# Side-chain swaps in a nanobody against a HIRAN protein

The target is a HIRAN protein, or possibly one domain of it, from Candidatus Competibacteraceae. The binder is a 119-residue nanobody, numbered sequentially like the target rather than by an antibody scheme. All structures and binding effects here come from computation, not measurement.

Target sequence: MQPTRRLLLQWLPSLPLLGALARPALAQPTPRKLLMNQFRVAGLAYYDAKTVIHRMQAGDPLRLVAEPTNPHDEFAVEIWHGEHKLGYVPRSDNRHLSRLLRQGATLAGEVWEADPDATVWERVRAKIYLIV

Starting nanobody: QVQLQESGGGLVQAGGSLRLSCAASGTTFSVLFTGWYRQAPGKQREWVAGIYSNGITTYADFVKGRFTISRDNAKNTVFLQMNSLKPEDTAVYYCNRQDRGVPPSRWPWGKGTQVTVSS

Backbone model:
């Protein structure tokens, strides 16, 4: 059995000029936003969420900061809304996000839902995207 | 240390346009995100638009379709083109930047540029 794309490539030599005419579409990948995680922001009661919750809107950017020096969790990832720390990515979701950030990936957070009337632990839900 | 300077504000009539600039100096790290924010009198600062390192842009709903964020890496400058301005857009506009490896306490804010839109 010949399983392979090599047969297709061998068939293509009859079109070398077409291959040479390959579009400059090789030049740039189109930017993409890949959904990674959705969660409630952890630790909202301990940081600055009360300062911003009433003006927070769905779609607002959230900034992520890996905190490998955290004495309680080397995979801790801080979440910020503008200049205000909201809390952390929950431990259930943080290991791979921390590793991506520390290896130079760009992660974009955004507010999914902000409800000032919910219990304090449930006020902010976030989406995290990988930017490629 | 990165320092940011906003410019391009002014007085304009409703329906008019302005182009704001956020020039960065002293850059020593890769930029991850640059955002435009605004603060109207008696209100808290709110996000307006942002641009990620790969060029993806994002906008607050209240400016979508009217404002365009862009970047010129050669000039180390981020722009905000503001069209169809409304009196509600009156505010001081600030830029803020997140660089790789820079802790949040050191993310720079500019001093702001005043935009005033009259009826």
């Amino acid at each position: 059995m010949q399983p392979t794309r090599r047969l297709l490539l061998q068939w293509l030599p009859s079109l070398p000029l077409l291959g040479a005419l390959a579009r400059p579409a090789l030049a740039q990948p189109t930017p993409r936003k890949l959904l990674m995680n959705q969660f409630r922001v952890a630790g909202l009661a301990y940081y600055d969420a009360k300062t911003v919750i009433h003006r927070m809107q769905a779609g607002d950017p959230l900034r992520l900061v890996a905190e490998p020096t955290n004495p309680h969790d080397e995979f801790a990832v801080e979440i910020w809304h503008g200049e205000h720390k909201l809390g952390y990515v929950p431990r259930s979701d943080n290991r791979h996000l921390s590793r991506l950030l520390r290896q130079g990936a760009t992660l974009a957070g955004e507010v999914w839902e902000a409800d000032p009337d919910a219990t304090v632990w449930e006020r902010v839900r976030a989406k995290i995207y990988l930017i490629v | 240390q990165v320092q940011l300077q906003e410019s391009g504000g002014g007085l304009v009539q409703a329906g008019g346009s302005l182009r704001l600039s956020c020039a960065a100096s002293g850059t020593t790290f890769s930029v991850l995100f640059t955002g435009w924010y605004r603060q109207a009198p008696g209100k808290q600062r709110e996000w307006v638009a942002g641009i990620y390192s790969n060029g993806i842009t994002t906008y607050a709903d209240f400016v979508k379709g009217r404002f365009t964020i862009s970047r010129d890496n050669a000039k180390n400058t981020v722009f905000l083109q503001m069209n169809s301005l409304k009196p509600e857009d009156t505010a001081v506009y600030y830029c803020n930047r997140q660089d790789r490896g820079v802790p949040p306490s050191r993310w720079p804010w500019g001093k702001g540029t005043q935009v005033t839109v009259s009826s």

The site consists largely of strands. The nanobody's CDR3 loop meets target Arg63, Val65, Trp80 and Gly104, while CDR2 meets target Pro31 to Lys33, Thr106, Ala108, Ile131 and Val132. CDR1 and the framework cover target Pro61 and Arg63, and the framework also reaches Arg55 and Glu83. Every swap is made in the nanobody, on the best design so far.

## Round 1: Pro104Trp

Should Pro104Trp be adopted, the target is predicted to be held far more weakly. In CDR3, Pro104 rests against target Val65 and Trp80. With tryptophan, no reliable binding arrangement emerges, perhaps because the large ring does not fit or the loop loses proline's rigidity.

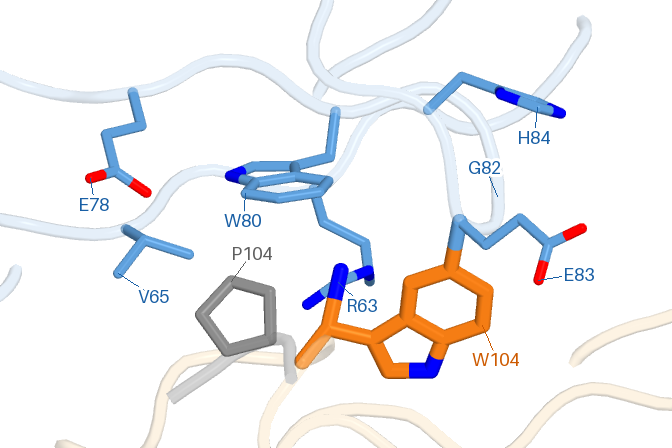
Pro104Trp near target Val65, Trp80 and Glu83, with the old side chain gray, the new one orange and target residues blue. Throughout, dashed lines are the polar contacts of just the one model drawn; some don't hold up in repeat predictions, and the text doesn't count them.

## Round 2: Pro104Val

Pro104Val appears to impair predicted binding severely. Valine is small and nonpolar, yet it too leaves the complex uncertain. Excess bulk cannot explain both swaps, which suggests that proline's ring, by restricting the backbone, shapes the loop against the target.

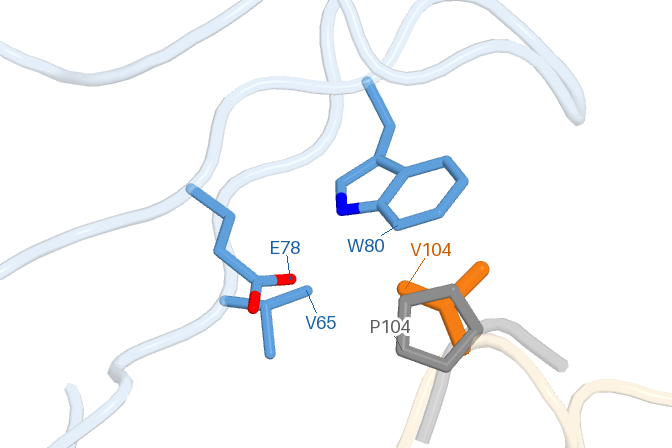
Pro104Val beside target Val65, Glu78 and Trp80.

## Round 3: Asn96Asp

In terms of predicted binding, Asn96Asp is a large step backward from the best design so far. This CDR3 residue trades a hydrogen bond to target Arg63 for a salt bridge. That contact does not explain the loss, although the cost of stripping water from a charged group may outweigh the attraction.

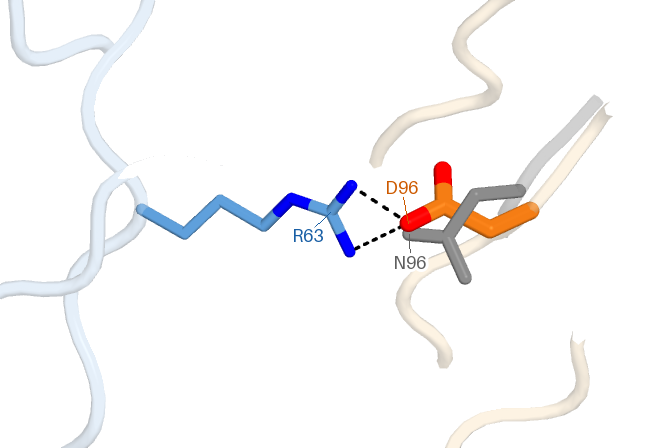
Asn96Asp beside target Arg63.

## Round 4: Asn54Trp + Gln98Asp + Trp107Glu

Once these swaps are introduced, the nanobody is expected to bind far more weakly. Originally, Asn54 in CDR2 hydrogen-bonds to the backbone of target Val132, and Gln98 in CDR3 to that of Leu64. Trp107, also in CDR3, covers target Arg63, Val65 and Trp80. The variant cannot be placed reliably, and no single swap can be blamed.

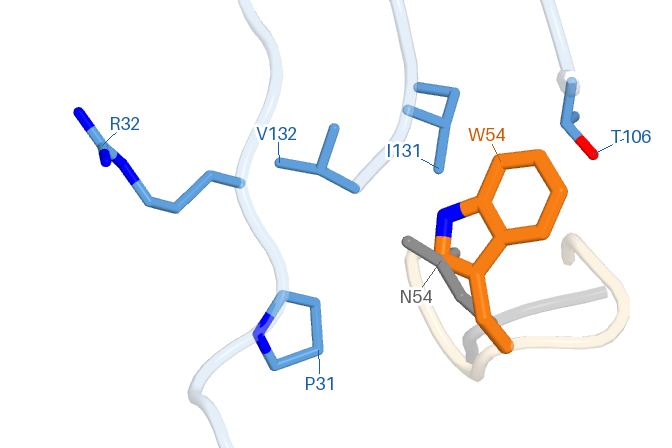
Asn54Trp, laid onto the earlier design's pose, near target Pro31, Ile131 and Val132.

## Round 5: Leu32Tyr + Phe33Arg + Ile56Val

Should this trio be adopted, the modelled hold on the target will be far weaker. In CDR1, Leu32 only grazes target Thr106, while Phe33 lies against Pro61 and Arg63. Ile56 in CDR2 contacts target Pro31 to Lys33 and Ile131. The variant finds no dependable position. Repulsion between the new arginine and target Arg63 is one possible cause.

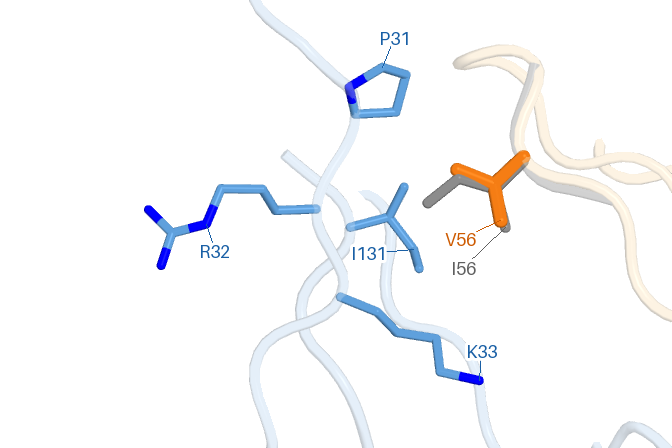
Ile56Val, laid onto the earlier design's pose, near target Pro31, Arg32, Lys33 and Ile131.

## Round 6: Leu32Val + Asn54Phe + Arg106Ser

This combination appears to improve predicted binding and becomes the best design so far. Phe54 gives up the hydrogen bond to target Val132 but spreads across Pro31, Thr106 and Ile131, a largely nonpolar patch suited to an aromatic ring. Val32 still only brushes the target, and CDR3 position 106 has no steady contact before or after. Binder Tyr52 gains target Ile131, while binder Trp107 loses Trp80. This round does not separate the three contributions.

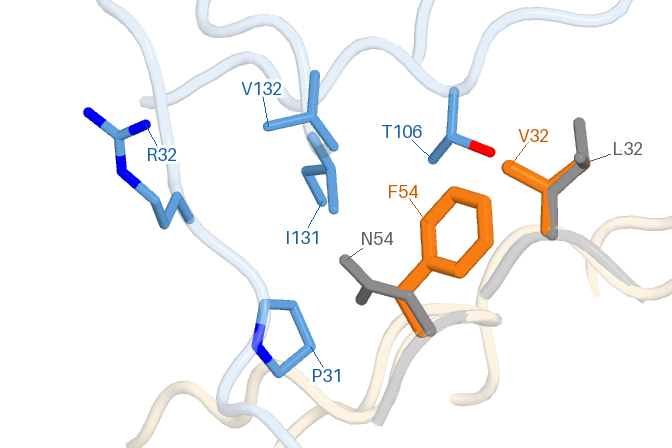
Asn54Phe and Leu32Val near target Pro31, Thr106, Ile131 and Val132.

## Round 7: Pro103Arg

For predicted binding, Pro103Arg is neither a clear gain nor a clear loss, and it is not kept. Pro103 in CDR3 has no steady contact, whereas arginine forms a salt bridge with target Glu78. Competition from water may leave that pairing worth little.

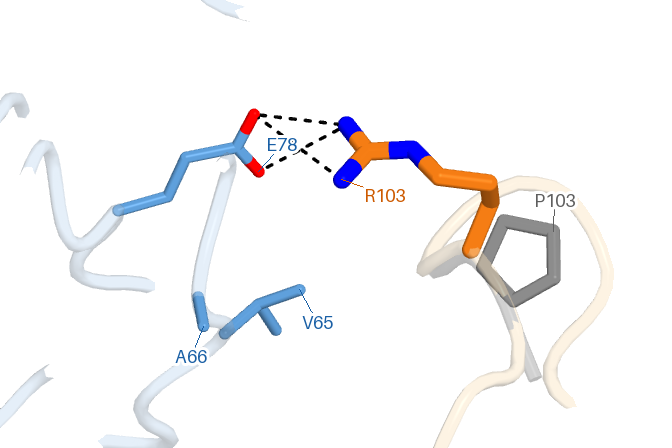
Pro103Arg near target Val65, Ala66 and Glu78.

## Round 8: Gly55Asp

Once Gly55Asp is introduced, the nanobody becomes a tighter binder in the model, and the swap is carried forward. Neither residue at this CDR2 position steadily touches the target. Binder Phe54, however, exchanges target Thr106 for Val132, and binder Ser53 settles against Thr106. The benefit may therefore be indirect, through the shape of the loop.

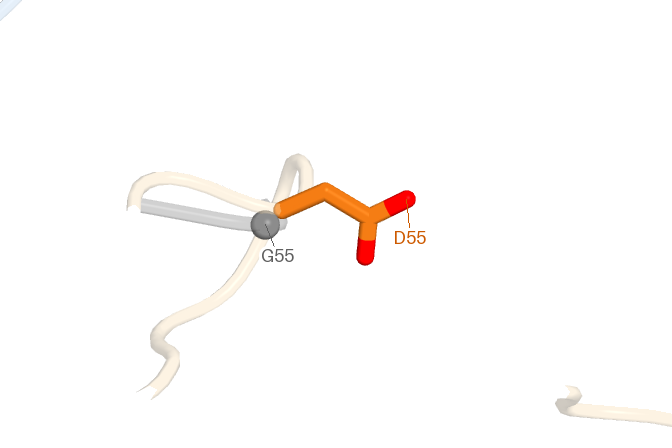
Gly55Asp, with no target residue close enough to be drawn.

## Round 9: Phe33Leu + Arg100Ala + Trp107Asp

Should these swaps be adopted, the target is expected to be held much more weakly. Leu33 keeps target Pro61 but loses Arg63. In CDR3, Ala100 lacks the arginine's hydrogen bonds to target Thr106 and the backbone of Gly104 and Ala105, and Asp107 retains none of the tryptophan's contacts. Binder Tyr37 and Asn96 also release Arg63. New backbone bonds to Arg63 from binder Arg97 and Val102 apparently do not compensate.

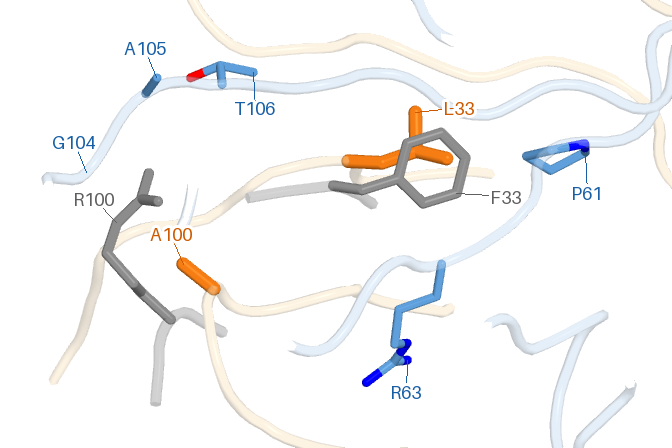
Arg100Ala and Phe33Leu with target Pro61, Arg63, Gly104, Ala105 and Thr106.

## Round 10: Ile56Val + Asn96Met + Pro104Ile

This set appears to impair modelled binding sharply, leaving no trustworthy complex. Valine shortens the side chain facing target Pro31 to Lys33, and methionine is a poor hydrogen-bond partner for target Arg63. Replacing Pro104 could alone suffice, judging from rounds 1 and 2.

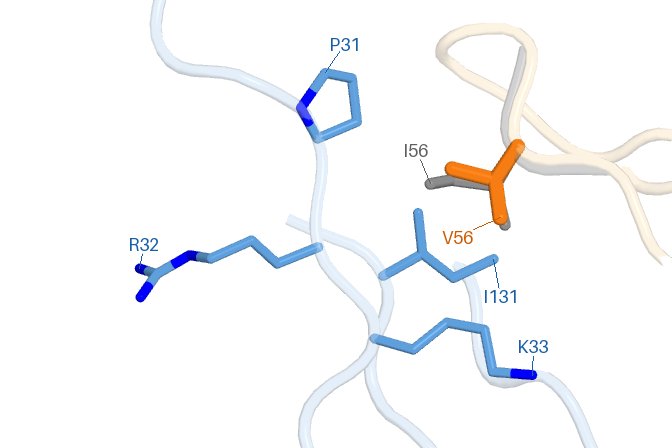
Ile56Val, laid onto the earlier design's pose, beside target Pro31, Arg32, Lys33 and Ile131.

## Round 11: Val32Ile + Tyr52His + Arg100Lys

In terms of computed binding, these swaps fall far behind the best design so far. Val32 has little contact to lose, but histidine offers less nonpolar surface than Tyr52 of CDR2 presents to target Ala108 and Ile131. Lysine keeps the charge of Arg100 without its branched array of hydrogen-bond donors. These explanations remain tentative because the variant's placement is unreliable.

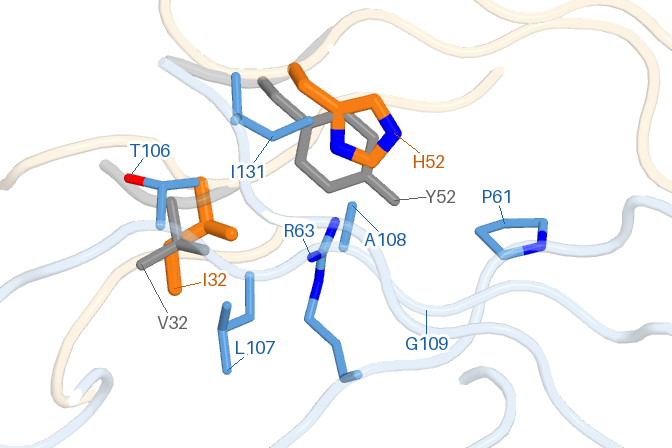
Tyr52His and Val32Ile near target Thr106, Ala108 and Ile131.

## Round 12: Pro103Arg

Once Pro103Arg is introduced, now alongside Asp55, predicted binding is about unchanged. Arginine again supplies a salt bridge to target Glu78 where proline has no steady contact, and again it is not kept.

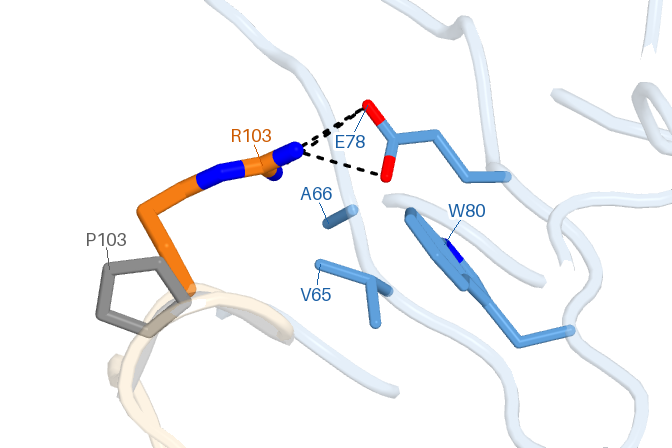
Pro103Arg near target Val65, Ala66, Glu78 and Trp80.

## Round 13: Phe54Asn

Should Phe54Asn be adopted, the predicted hold on the target will be far weaker. Asparagine recovers the backbone hydrogen bond to target Val132 and keeps Ile131, but loses the ring's contact with Pro31. Binder Tyr52, Ser53 and Arg100 each lose a contact too. In this background, phenylalanine seems to support both the local interface and its neighbors.

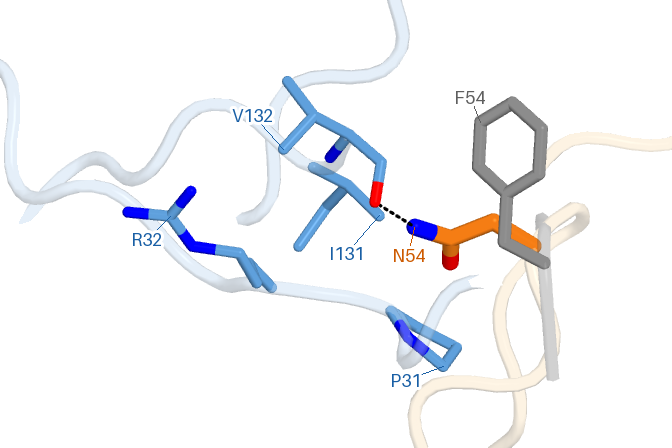
Phe54Asn beside target Pro31, Arg32, Ile131 and Val132.

## Round 14: Phe33Tyr + Phe54Trp + Pro104Asn + Trp107Gln

These swaps appear to impair predicted binding greatly, and no credible arrangement results. They enlarge the rings facing target Pro61 and Ile131 and put polar amides where Pro104 and Trp107 meet target Val65. The result fits a need for Pro104 without isolating it.

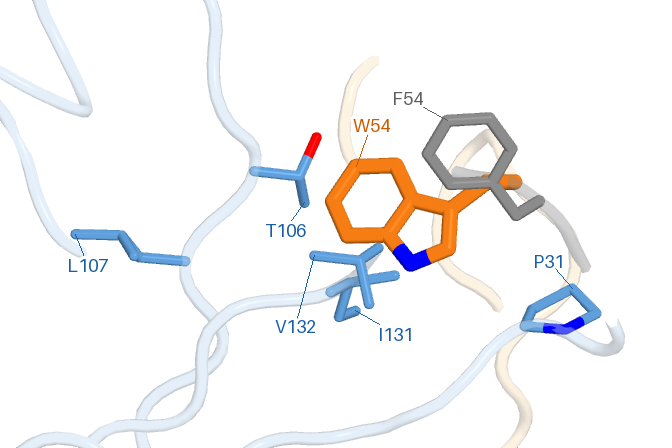
Phe54Trp, laid onto the earlier design's pose, near target Pro31, Ile131 and Val132.

## Round 15: Phe33Leu + Arg100Ala + Gly101Asn + Pro103Arg

For modelled binding, this group is a large step backward. Leu33 again loses target Arg63, as do binder Tyr37, Asn96 and Gln98. Ala100 exchanges the network around target Gly104 for a backbone bond to Arg63. Asn101, replacing a CDR3 glycine without steady contacts, merely skims Arg63. Arg103 pairs with target Glu78 but approaches the like-charged Lys85. Sharing Phe33Leu + Arg100Ala with round 9 makes that pair suspect.

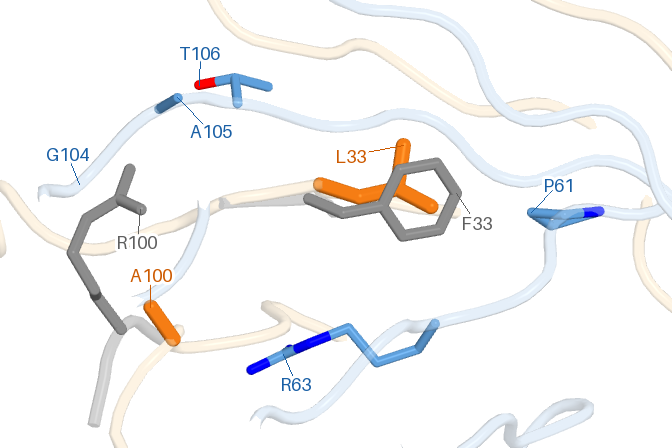
Arg100Ala and Phe33Leu with target Pro61, Arg63, Gly104, Ala105 and Thr106.

## Round 16: Tyr52Arg + Phe54Trp + Asn96Asp + Arg97Gln

Once these swaps are introduced, the nanobody is predicted to bind far more weakly, with no well-defined position. Arginine brings charge to nonpolar target Ala108 and Ile131, and tryptophan adds bulk near Pro31. Arg97 in CDR3 has only marginal contact with target Arg63 to lose. Asn96Asp, already unfavorable alone, may contribute.

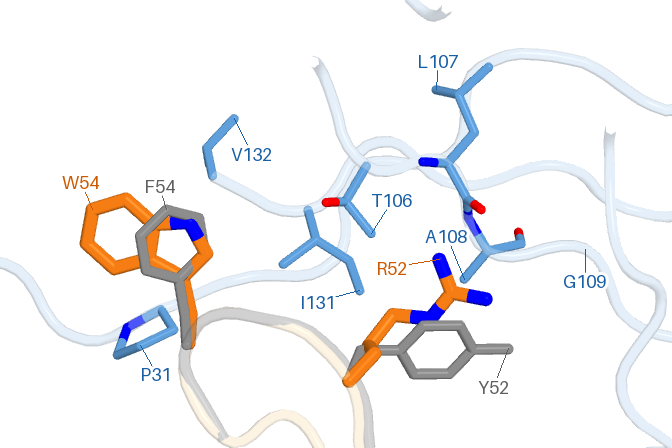
Tyr52Arg and Phe54Trp, laid onto the earlier design's pose, near target Pro31, Ala108 and Ile131.

## Round 17: Arg97Pro

Should Arg97Pro be adopted, the computed hold on the target will be much weaker. Pro97 gains a backbone hydrogen bond to target Arg63, and binder Pro104 and Ser105 add contacts. However, binder Gln98 loses its bond to target Leu64, Arg100 its bond to Thr106, and framework Arg45 its salt bridge with Glu83. Proline may bend CDR3 unfavorably here.

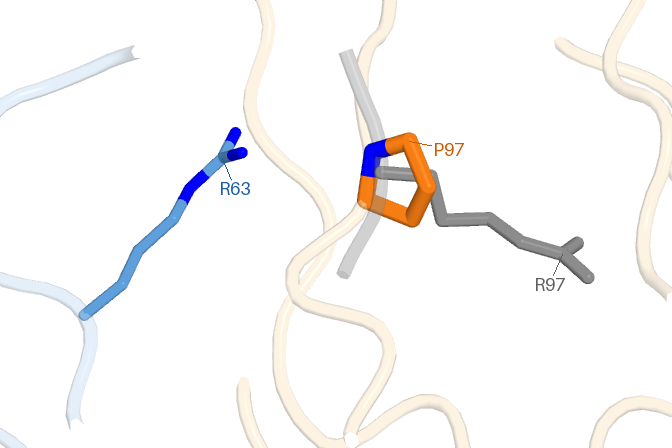
Arg97Pro beside target Arg63.

## Round 18: Phe54Asn + Gly101Asn + Pro103Arg + Trp107Asp

This combination appears to improve predicted binding and is kept. The nanobody shifts on the target. Asn54 retains the ring's contacts with target Pro31, Ile131 and Val132 and adds hydrogen bonds to the backbone of Arg32 and Val132. Previously without steady contacts, position 101 now bonds to the backbone of target Ala66, and position 103 lies along Val65 and Trp80 while pairing with Glu78.

Asp107 gives up the tryptophan's contacts. Target Arg63 loses binder Phe33 and Tyr37, and target Thr106 loses its bond to Ser53, while binder Val32, Trp47 and Tyr52 gain contacts. Alone, Phe54Asn is unfavorable and Pro103Arg neutral, so the gain probably depends on the shifted arrangement, with Arg103 taking over part of the surface vacated by Trp107.

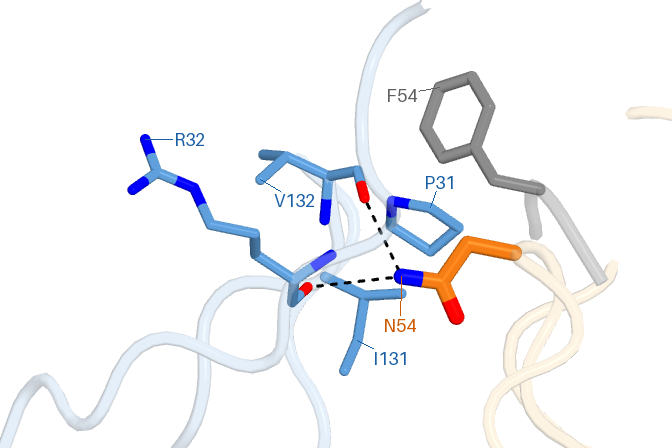
Phe54Asn beside target Pro31, Arg32, Ile131 and Val132.

## The resulting design and the target's preferences

The best design overall comes from round 18. It carries Leu32Val + Gly55Asp + Gly101Asn + Pro103Arg + Arg106Ser + Trp107Asp, with position 54 back to asparagine. It is predicted to bind far better than the starting nanobody, through a confidently modelled interface.

Final nanobody: QVQLQESGGGLVQAGGSLRLSCAASGTTFSVVFTGWYRQAPGKQREWVAGIYSNDITTYADFVKGRFTISRDNAKNTVFLQMNSLKPEDTAVYYCNRQDRNVRPSSDPWGKGTQVTVSS

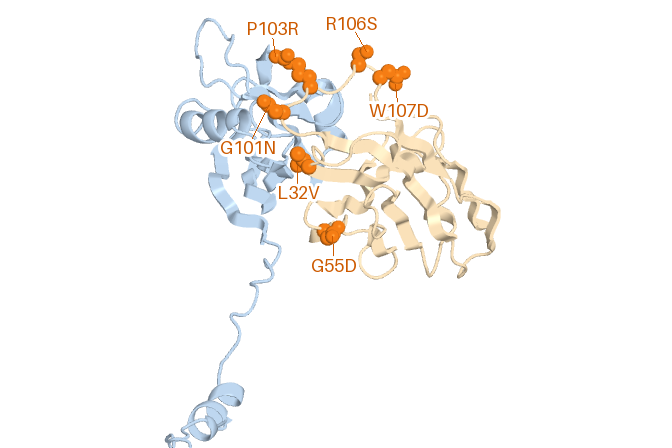
The final complex, with the target pale blue, the nanobody pale orange and side chains that differ from the start as orange spheres.

In CDR3, the predictions favor proline at 104 near target Trp80, neutral asparagine at 96, and Arg97 rather than proline. Arg100 supplies several hydrogen bonds around target Gly104 and Thr106. Asn101 and Arg103 suit target Ala66 and Glu78 as part of the combination with Asn54 and Asp107.

Elsewhere, the predictions favor aromatic Phe33 over target Pro61, Tyr52 against Ala108 and Ile131, and Ile56 along Pro31 to Lys33, although these positions, like 100, change only in groups. Framework Tyr37 and Trp47 also cover target Pro61, and Gln44 and Arg45 meet Arg55. Aspartate at 55 helps without steady contact. Position 54 favors phenylalanine in the earlier arrangement, while asparagine serves in the shifted one.

The predictions argue against replacing Pro104, placing aspartate at 96, or trimming Phe33 and Arg100 together, and every variant with tryptophan at 54 fares poorly. They also discourage adding a salt bridge for its own sake, since neither the one to target Arg63 nor the one to Glu78 improves modelled binding alone.